# Changing an antibody against an aphid protein

The binder covered a surface made mostly of β-strands and their connecting loops, with hydrophobic patches set among polar and charged residues. The target was Craniofacial development protein 2-like from Aphididae, possibly just one domain of it. All structures were modeled, and every verdict on binding is a prediction from an interface score, not a measurement.

Target sequence: MDLCIGTWNVRSMYRTGTLTTVVSCLERYRLDITAVQEIRWDGSGSIKSQGNTILYSGGEKHERGVGFIIKDKFLPNVVKFEPISDRICYIEFKCKWFNIVIVNCYAPTEDKSEEVKMLFTMS

Starting antibody Fv: VH: EVKLEESGGGLVQPGGSMKLSCAASGFTQMLPLMDWVRQSPEKGLEWVAEIRQYGPIVATNYAESVKGRFTISRDDSRSVVYLQMNNLKPEDTGIYYCTGRTSSYWGQGTTLTVSS VL: DIVLTQSPASLAVSLGQRATISCRASESVKRVVLDIMNWFQQKAGQPPKFLIYAASFLKSGVPARFSGSGSGTDFSLIIHPVEEDDTAVYFCQQFFKSPRTFGGGTKLEIK

Predicted complex (target, then binder):
Amino acid sequence: MDLCIGTWNVRSMYRTGTLTTVVSCLERYRLDITAVQEIRWDGSGSIKSQGNTILYSGGEKHERGVGFIIKDKFLPNVVKFEPISDRICYIEFKCKWFNIVIVNCYAPTEDKSEEVKMLFTMS
Amino acid sequence: EVKLEESGGGLVQPGGSMKLSCAASGFTQMLPLMDWVRQSPEKGLEWVAEIRQYGPIVATNYAESVKGRFTISRDDSRSVVYLQMNNLKPEDTGIYYCTGRTSSYWGQGTTLTVSS
Amino acid sequence: DIVLTQSPASLAVSLGQRATISCRASESVKRVVLDIMNWFQQKAGQPPKFLIYAASFLKSGVPARFSGSGSGTDFSLIIHPVEEDDTAVYFCQQFFKSPRTFGGGTKLEIK
Repeated sequence: MDLCIGTWNVRSMYRTGTLTTVVSCLERYRLDITAVQEIRWDGSGSIKSQGNTILYSGGEKHERGVGFIIKDKFLPNVVKFEPISDRICYIEFKCKWFNIVIVNCYAPTEDKSEEVKMLFTMS
Repeated sequence: EVKLEESGGGLVQPGGSMKLSCAASGFTQMLPLMDWVRQSPEKGLEWVAEIRQYGPIVATNYAESVKGRFTISRDDSRSVVYLQMNNLKPEDTGIYYCTGRTSSYWGQGTTLTVSS
Repeated sequence: DIVLTQSPASLAVSLGQRATISCRASESVKRVVLDIMNWFQQKAGQPPKFLIYAASFLKSGVPARFSGSGSGTDFSLIIHPVEEDDTAVYFCQQFFKSPRTFGGGTKLEIK
């Protein structure tokens, strides 16, 4: 299984039409799973858009927010999605020989700097 | 404001059945992960069951002590989570909390008493 | 199952002092770089209240006098300075693997 995994700080998908634009870009670059940051949606949940599903993890305000955009055909491979906070979530993904855990962290740094980490392990 | 509200608790004899409901409000969407946790003086806090839903994907998991007797379900159109409890035992007695998003949100609880 | 052992079972602390509550997991709860451990506060007659996630991150609205530390198997909840309102039972919880488990609780009293 060839899986294209990416990360993108989208700087808000709160505005109408932004999600559709983001998904169109991911399809153009053929990304199968994309860790996204600064979604700025509150709560947590799933939203379908253009053959992709967004699993998201926000807070109680329209600030920060992290998640994953996953092609629908790979949605059955999701073992779990853990929406820990508006800065941290992870997904466990089933592959043929092993599982992949992808951690999406949006760690605050001093002032205007931001640090994004997409970390994973195979087992 | 997020709010979880349980109902359906009460007194029931051993071997009986009871169905708990959890009404959720204050979410833009129903949470992907909802679960039940119970509390008793003897056992403390004990996770009971979870239901995860990601689009068409639904997965349930149960504590070994309730497997085969309890069924968790959800109706997202009504924003409700249910816990159907069958063949109840005295050790099932406790306060049942509805929780969401990895125990980030808790209801006030509903008391179940299983006694002759 | 991952067993969480809290210590002490109870403690009494003077106002303004430091309270330290320990939680030890029977196996590591570290997923990649995250410690999958929460802390909760429960006051009498109330449901548990979420305080700390991922071992050390404060939930929004939780006072900065609460902090969490530790990694892998050994974790601590620290309250400094302790206030009257902190009288409660405190629980750790892991959700690293199923079934989720809770510690037995630590009762904090202000003397």

Binder residues carry H: for the heavy chain or L: for the light chain, numbered sequentially along each, and target residues have no prefix. Each candidate was built from and compared with the incumbent, the best design so far.

## H:G55L + L:L34E + L:F96W

In the starting design, L:L34 rested on I88 and V103, while H:G55 only grazed S46 and L:F96 grazed K80. Predicted affinity decreased sharply, and no reliable binding pose emerged. Placing glutamate's charge against hydrophobic side chains was a plausible cost, although either bulkier replacement could also have interfered.

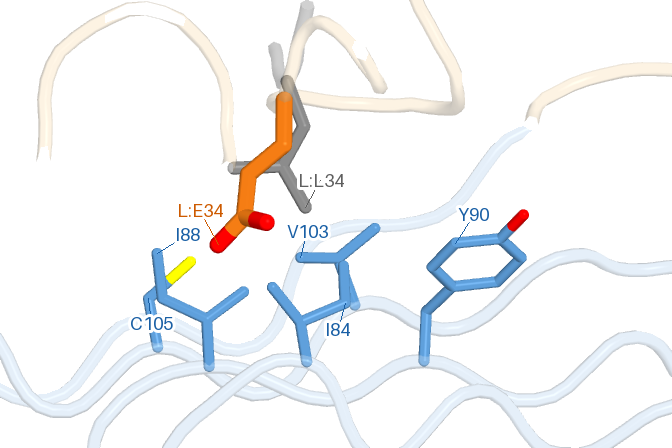
L:L34E, laid onto the earlier design's pose near I88 and V103, with the old side chain gray, the new one orange and target residues blue. The close-ups each come from a single predicted structure, whose polar contacts are dashed; the text follows the consensus of the predictions, so the two can differ.

## H:L31Y + L:V33W + L:I36L

H:L31 lay against S44 and L:V33 against L119, while L:I36 brushed I84 and Y90. Computed binding went up, and this candidate became the incumbent.

H:Y31 covered G43 and S44, L:W33 reached V103, C105 and K117, and L:L36 settled on Y90. Elsewhere, the H:G55 backbone gained a hydrogen bond to S46. Closer overall packing may have helped, but no single change could be credited.

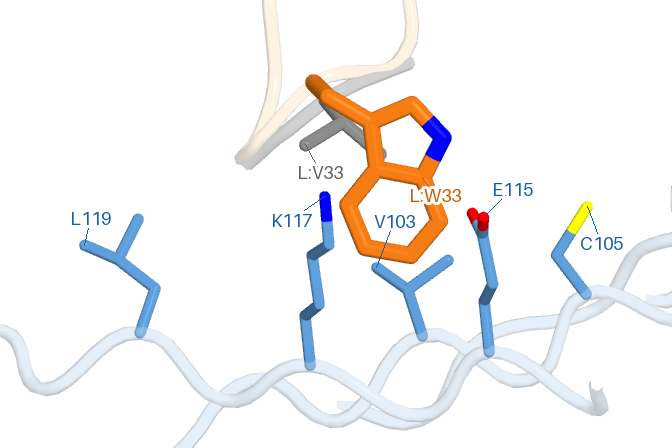
L:V33W with V103, C105, K117 and L119.

## H:R52W + H:Y54V + H:T102K

H:R52 formed a salt bridge with E82, which also accepted a hydrogen bond from H:T102. Both H:R52 and H:Y54 hydrogen-bonded to the F81 backbone, and the tyrosine lay against L55 and F81.

The candidate was far inferior by the score and could not be placed with confidence. Removing the salt bridge and an aromatic ring together probably stripped too much from this region.

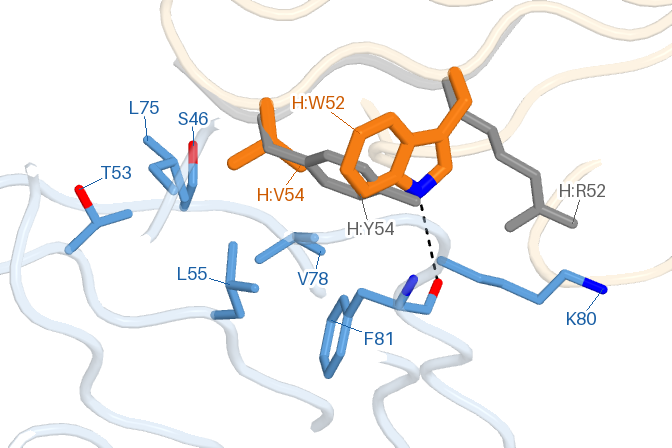
H:Y54V and H:R52W near L55, K80 and F81.

## H:Y54L + H:R101L + L:F57Y

H:Y54 contacted L55 and F81, and L:F57 leaned on I88. H:R101 hydrogen-bonded to S57 and the backbones of G58, P83 and S85. Predicted affinity decreased.

H:L54 still met L55 and F81, and L:Y57 stayed on I88, but H:L101 touched only P83. Leucine's side chain cannot donate hydrogen bonds, so losing the arginine's network was a likely cause.

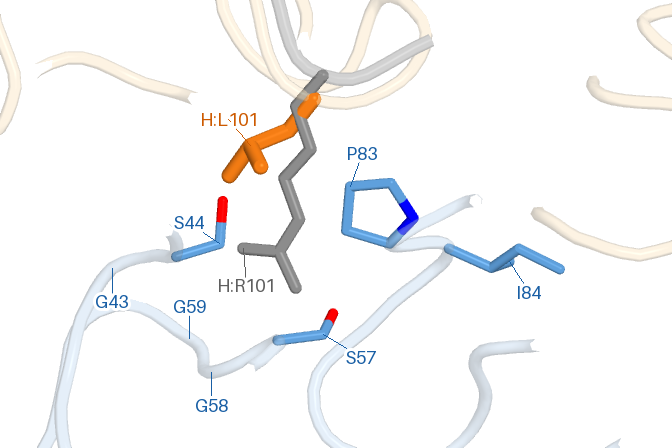
H:R101L with S44, S57, G58 and P83.

## H:Y31E + L:W33F + L:K59T

H:Y31 covered G43 and S44, L:W33 lay across V103, C105 and K117, and L:K59 only skimmed E60. Computed binding was essentially unchanged, so the incumbent stayed.

H:E31 hydrogen-bonded to S44, L:F33 kept the tryptophan's partners, and L:T59 made no lasting contact. These positions appeared tolerant, though gains and losses could have canceled, since H:R101 also shed some contacts.

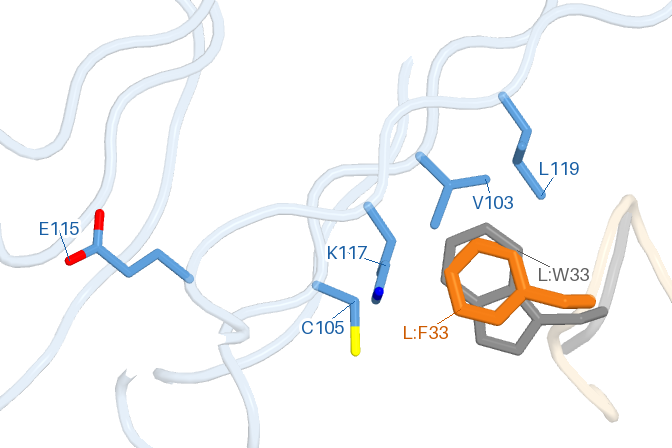
L:W33F with V103, C105 and K117.

## L:Y53V + L:F95L + L:F96N

The framework residue L:Y53 covered I84 and S85 and hydrogen-bonded to S85. L:F95 also rested on I84, while L:F96 hardly reached K80. By the score, this candidate was inferior.

L:V53 retained only I84, L:L95 merely brushed I84 and Y90, and L:N96 had no stable partner. The smaller side chains probably covered this strand less well, despite some new heavy-chain contacts.

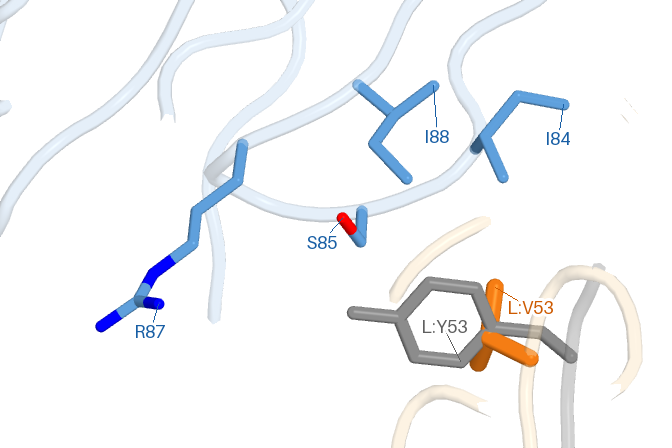
L:Y53V beside I84 and S85.

## L:V32F + L:W33Y + L:L34I

These neighbors shared a largely hydrophobic patch: L:V32 met V103, K117 and L119, L:W33 met V103, C105 and K117, and L:L34 met I88 and V103. Computed binding went down.

L:F32 scarcely reached L119, L:Y33 kept only K117, and L:I34 kept only V103. The replacements were still mostly nonpolar, which suggested that shape mattered here as well as hydrophobicity.

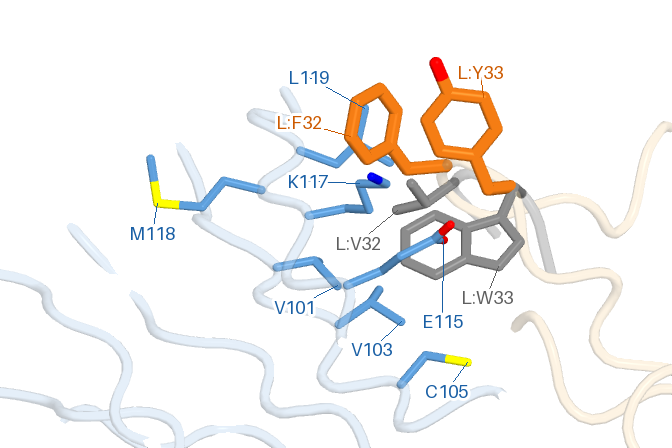
L:V32F and L:W33Y near V103, C105, K117 and L119.

## H:Y31L + H:Y54F + L:W33I

H:Y31 touched G43 and S44, and L:W33 touched V103, C105 and K117. H:Y54 lay on L55 and F81, with a hydrogen bond to the F81 backbone. Predicted affinity increased, making this the new incumbent.

The restored H:L31 had no steady contact, and L:I33 rested on L119. H:F54 sat against G45, F81 and P83, while H:P56 gained L75 and H:I57 gained L55 and V78. Losing the hydroxyl may have let this loop settle onto nonpolar surface, though that change was never tested alone.

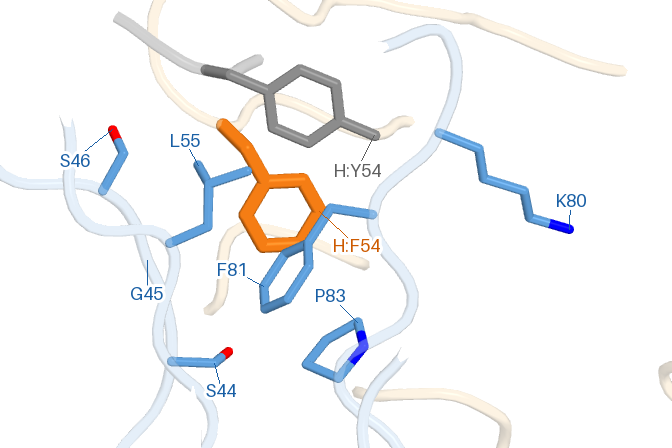
H:Y54F with G45, L55, F81 and P83.

## H:P56F + H:R101Y + L:V32N

H:P56 rested on L75, and H:R101 hydrogen-bonded to S57 and the G58 and P83 backbones. L:V32 sat among V101, V103, L119 and T121. Computed binding went down steeply.

H:F56 kept L75, H:Y101 hydrogen-bonded to S57, G58 and S85, and L:N32 did so to L119 and T121. These contacts did not explain so large a drop. Possible costs were the polar asparagine in a hydrophobic patch and H:I57's separation from L55 and V78.

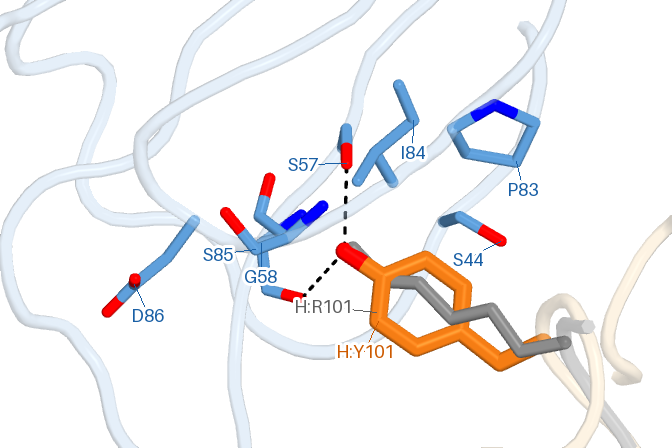
H:R101Y with S57, G58, P83 and S85.

## H:G55T + H:T102K + L:R31M

The H:G55 backbone hydrogen-bonded to S46, as H:T102 did to E82. L:R31, close to the similarly charged K80, lay on Y90 and V101 and hydrogen-bonded to Y90. The result was far inferior by the score.

All those hydrogen bonds disappeared, although L:M31 preserved the packing. H:K102 also brought a positive charge near K80, so one likely repulsion was probably traded for another.

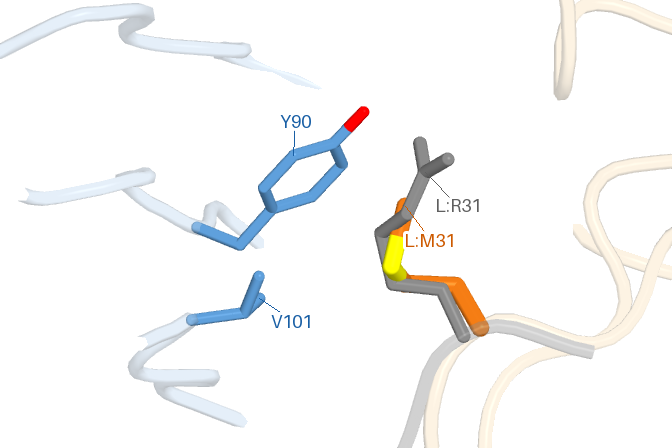
L:R31M against Y90 and V101.

## H:T102L + L:V32H + L:F95R

H:T102 supplied a hydrogen bond to E82, L:V32 contacted V101, V103, L119 and T121, and L:F95 covered I84. A large decrease in predicted affinity followed.

H:L102 lay against E82, P83 and I84 without the hydrogen bond. L:H32 bonded to T121 but left V103 and L119, and L:R95 found no steady partner. Each replacement seemed mismatched, with a nonpolar group beside a carboxylate and polar groups replacing hydrophobic contacts.

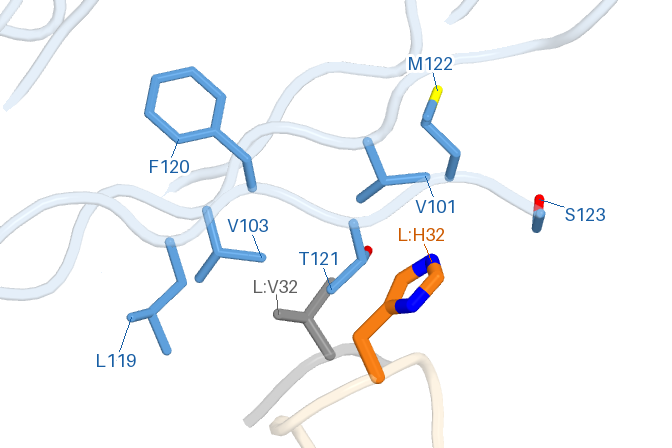
L:V32H near V101, V103, L119 and T121.

## H:L31G + L:V32P + L:F95Y

H:L31 had no lasting contact, L:V32 occupied the patch around V101 and V103, and L:F95 rested on I84. Computed binding went down by a wide margin.

H:G31 grazed S44 and L:Y95 stayed on I84, but L:P32 held only L119 and T121. H:F54 also lost G45 and P83. Glycine and proline alter backbone flexibility, so the loops may have shifted out of their snug fit.

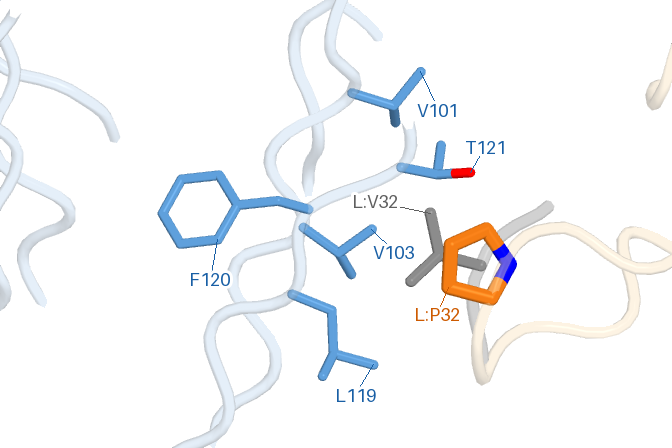
L:V32P near V101, V103, L119 and T121.

## H:F54R + H:T102Y + L:F57W

H:F54 lay on G45, F81 and P83, H:T102 hydrogen-bonded to E82, and L:F57 covered R87 and I88. The score rated this candidate far inferior.

H:Y102 kept the bond to E82, and L:W57 extended to A107 and P108. However, H:R54 made no stable contact, and its neighbors lost S46 and L75. A charged side chain on this nonpolar site probably unseated the loop.

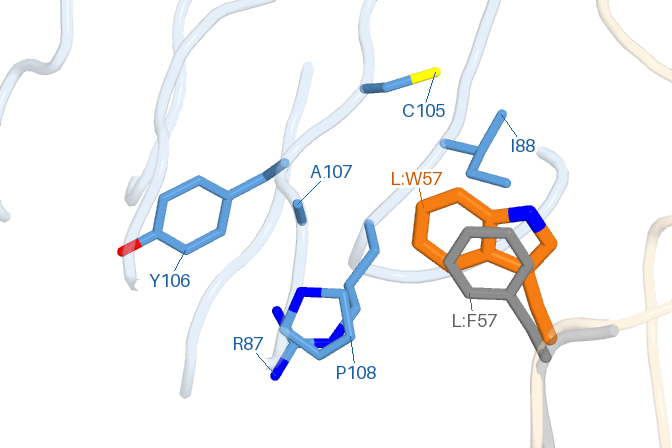
L:F57W with R87, I88, A107 and P108.

## H:L33W + H:F54M + H:G55N

H:L33 only brushed E82 and P83, H:F54 covered G45, F81 and P83, and H:G55 bonded through its backbone to S46. Predicted affinity decreased.

H:W33 took over the phenylalanine's partners, while H:M54 met L55 and F81. H:N55 lost the S46 bond, and H:I57 left L55. The new ring apparently did not make up for the disturbed loop, which may have depended on glycine's flexibility.

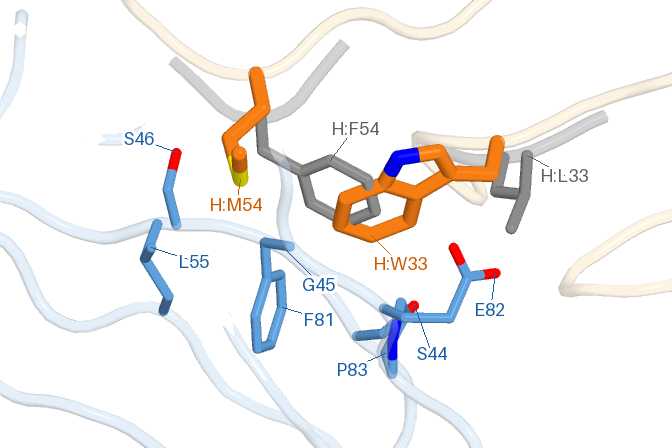
H:F54M and H:L33W with G45, L55, F81 and P83.

## H:R101K + L:L36W + L:Y53W

H:R101 hydrogen-bonded to S57, G58 and P83, and L:L36 rested on Y90. L:Y53 covered I84, S85 and I88, bonding to S85. Computed binding went down heavily, leaving no trustworthy pose.

Lysine kept the charge but lacked arginine's broad fan of hydrogen-bond donors, and the tryptophans may have crowded the interface. Without a pose, these remained guesses.

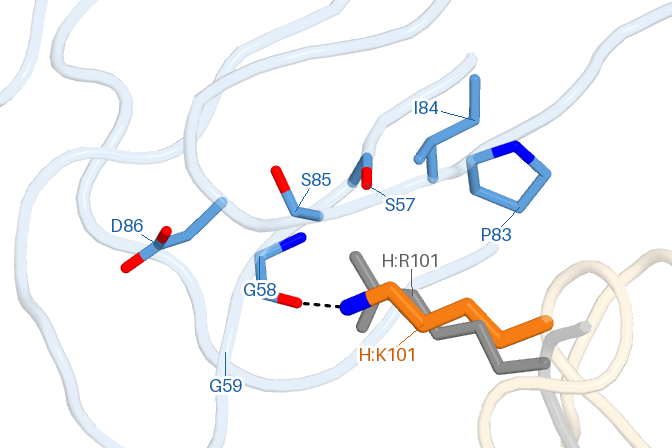
H:R101K near S57, G58 and P83.

## What the predictions favor

The best design was the incumbent produced by H:Y31L + H:Y54F + L:W33I. Its net changes from the start were H:Y54F + L:V33I + L:I36L. It was far superior to the start by the score, with moderate confidence in the modeled interface.

Final antibody Fv: VH: EVKLEESGGGLVQPGGSMKLSCAASGFTQMLPLMDWVRQSPEKGLEWVAEIRQFGPIVATNYAESVKGRFTISRDDSRSVVYLQMNNLKPEDTGIYYCTGRTSSYWGQGTTLTVSS VL: DIVLTQSPASLAVSLGQRATISCRASESVKRVILDLMNWFQQKAGQPPKFLIYAASFLKSGVPARFSGSGSGTDFSLIIHPVEEDDTAVYFCQQFFKSPRTFGGGTKLEIK

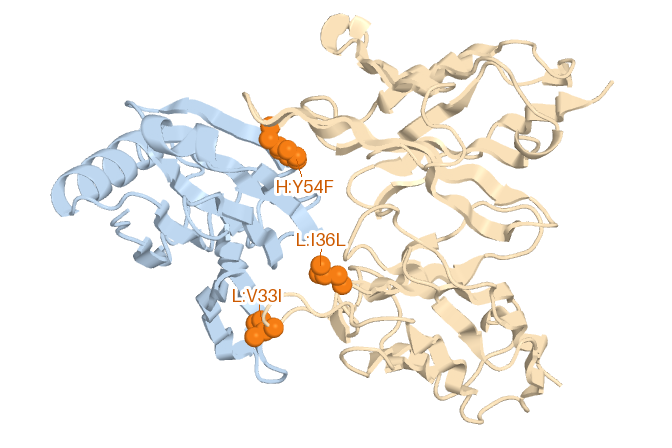
The whole final complex, with the target pale blue, the binder pale orange and side chains that differ from the start as orange spheres.

Because changes came in groups, each preference was an inference. In the heavy chain, the predictions favored a nonpolar ring at H:54 against F81 and P83, followed by glycine at H:55 for the backbone bond to S46. They also favored precise polar partners: H:R52 and H:T102 for E82, and H:R101 for S57 and the nearby backbone.

In the light chain, they favored aliphatic side chains at L:32, L:34 and L:36 over the surface spanning I88, Y90, V101, V103 and L119. L:R31 suited Y90, while the aromatic L:Y53, L:F57 and L:F95 covered I84 through I88. H:31 accepted varied side chains, and L:33 accepted several hydrophobic ones.

The changes to avoid, by these predictions, were charged or polar groups on the hydrophobic patches, extra positive charge near K80, and replacements that broke the existing hydrogen bonds to S46, S57 and E82.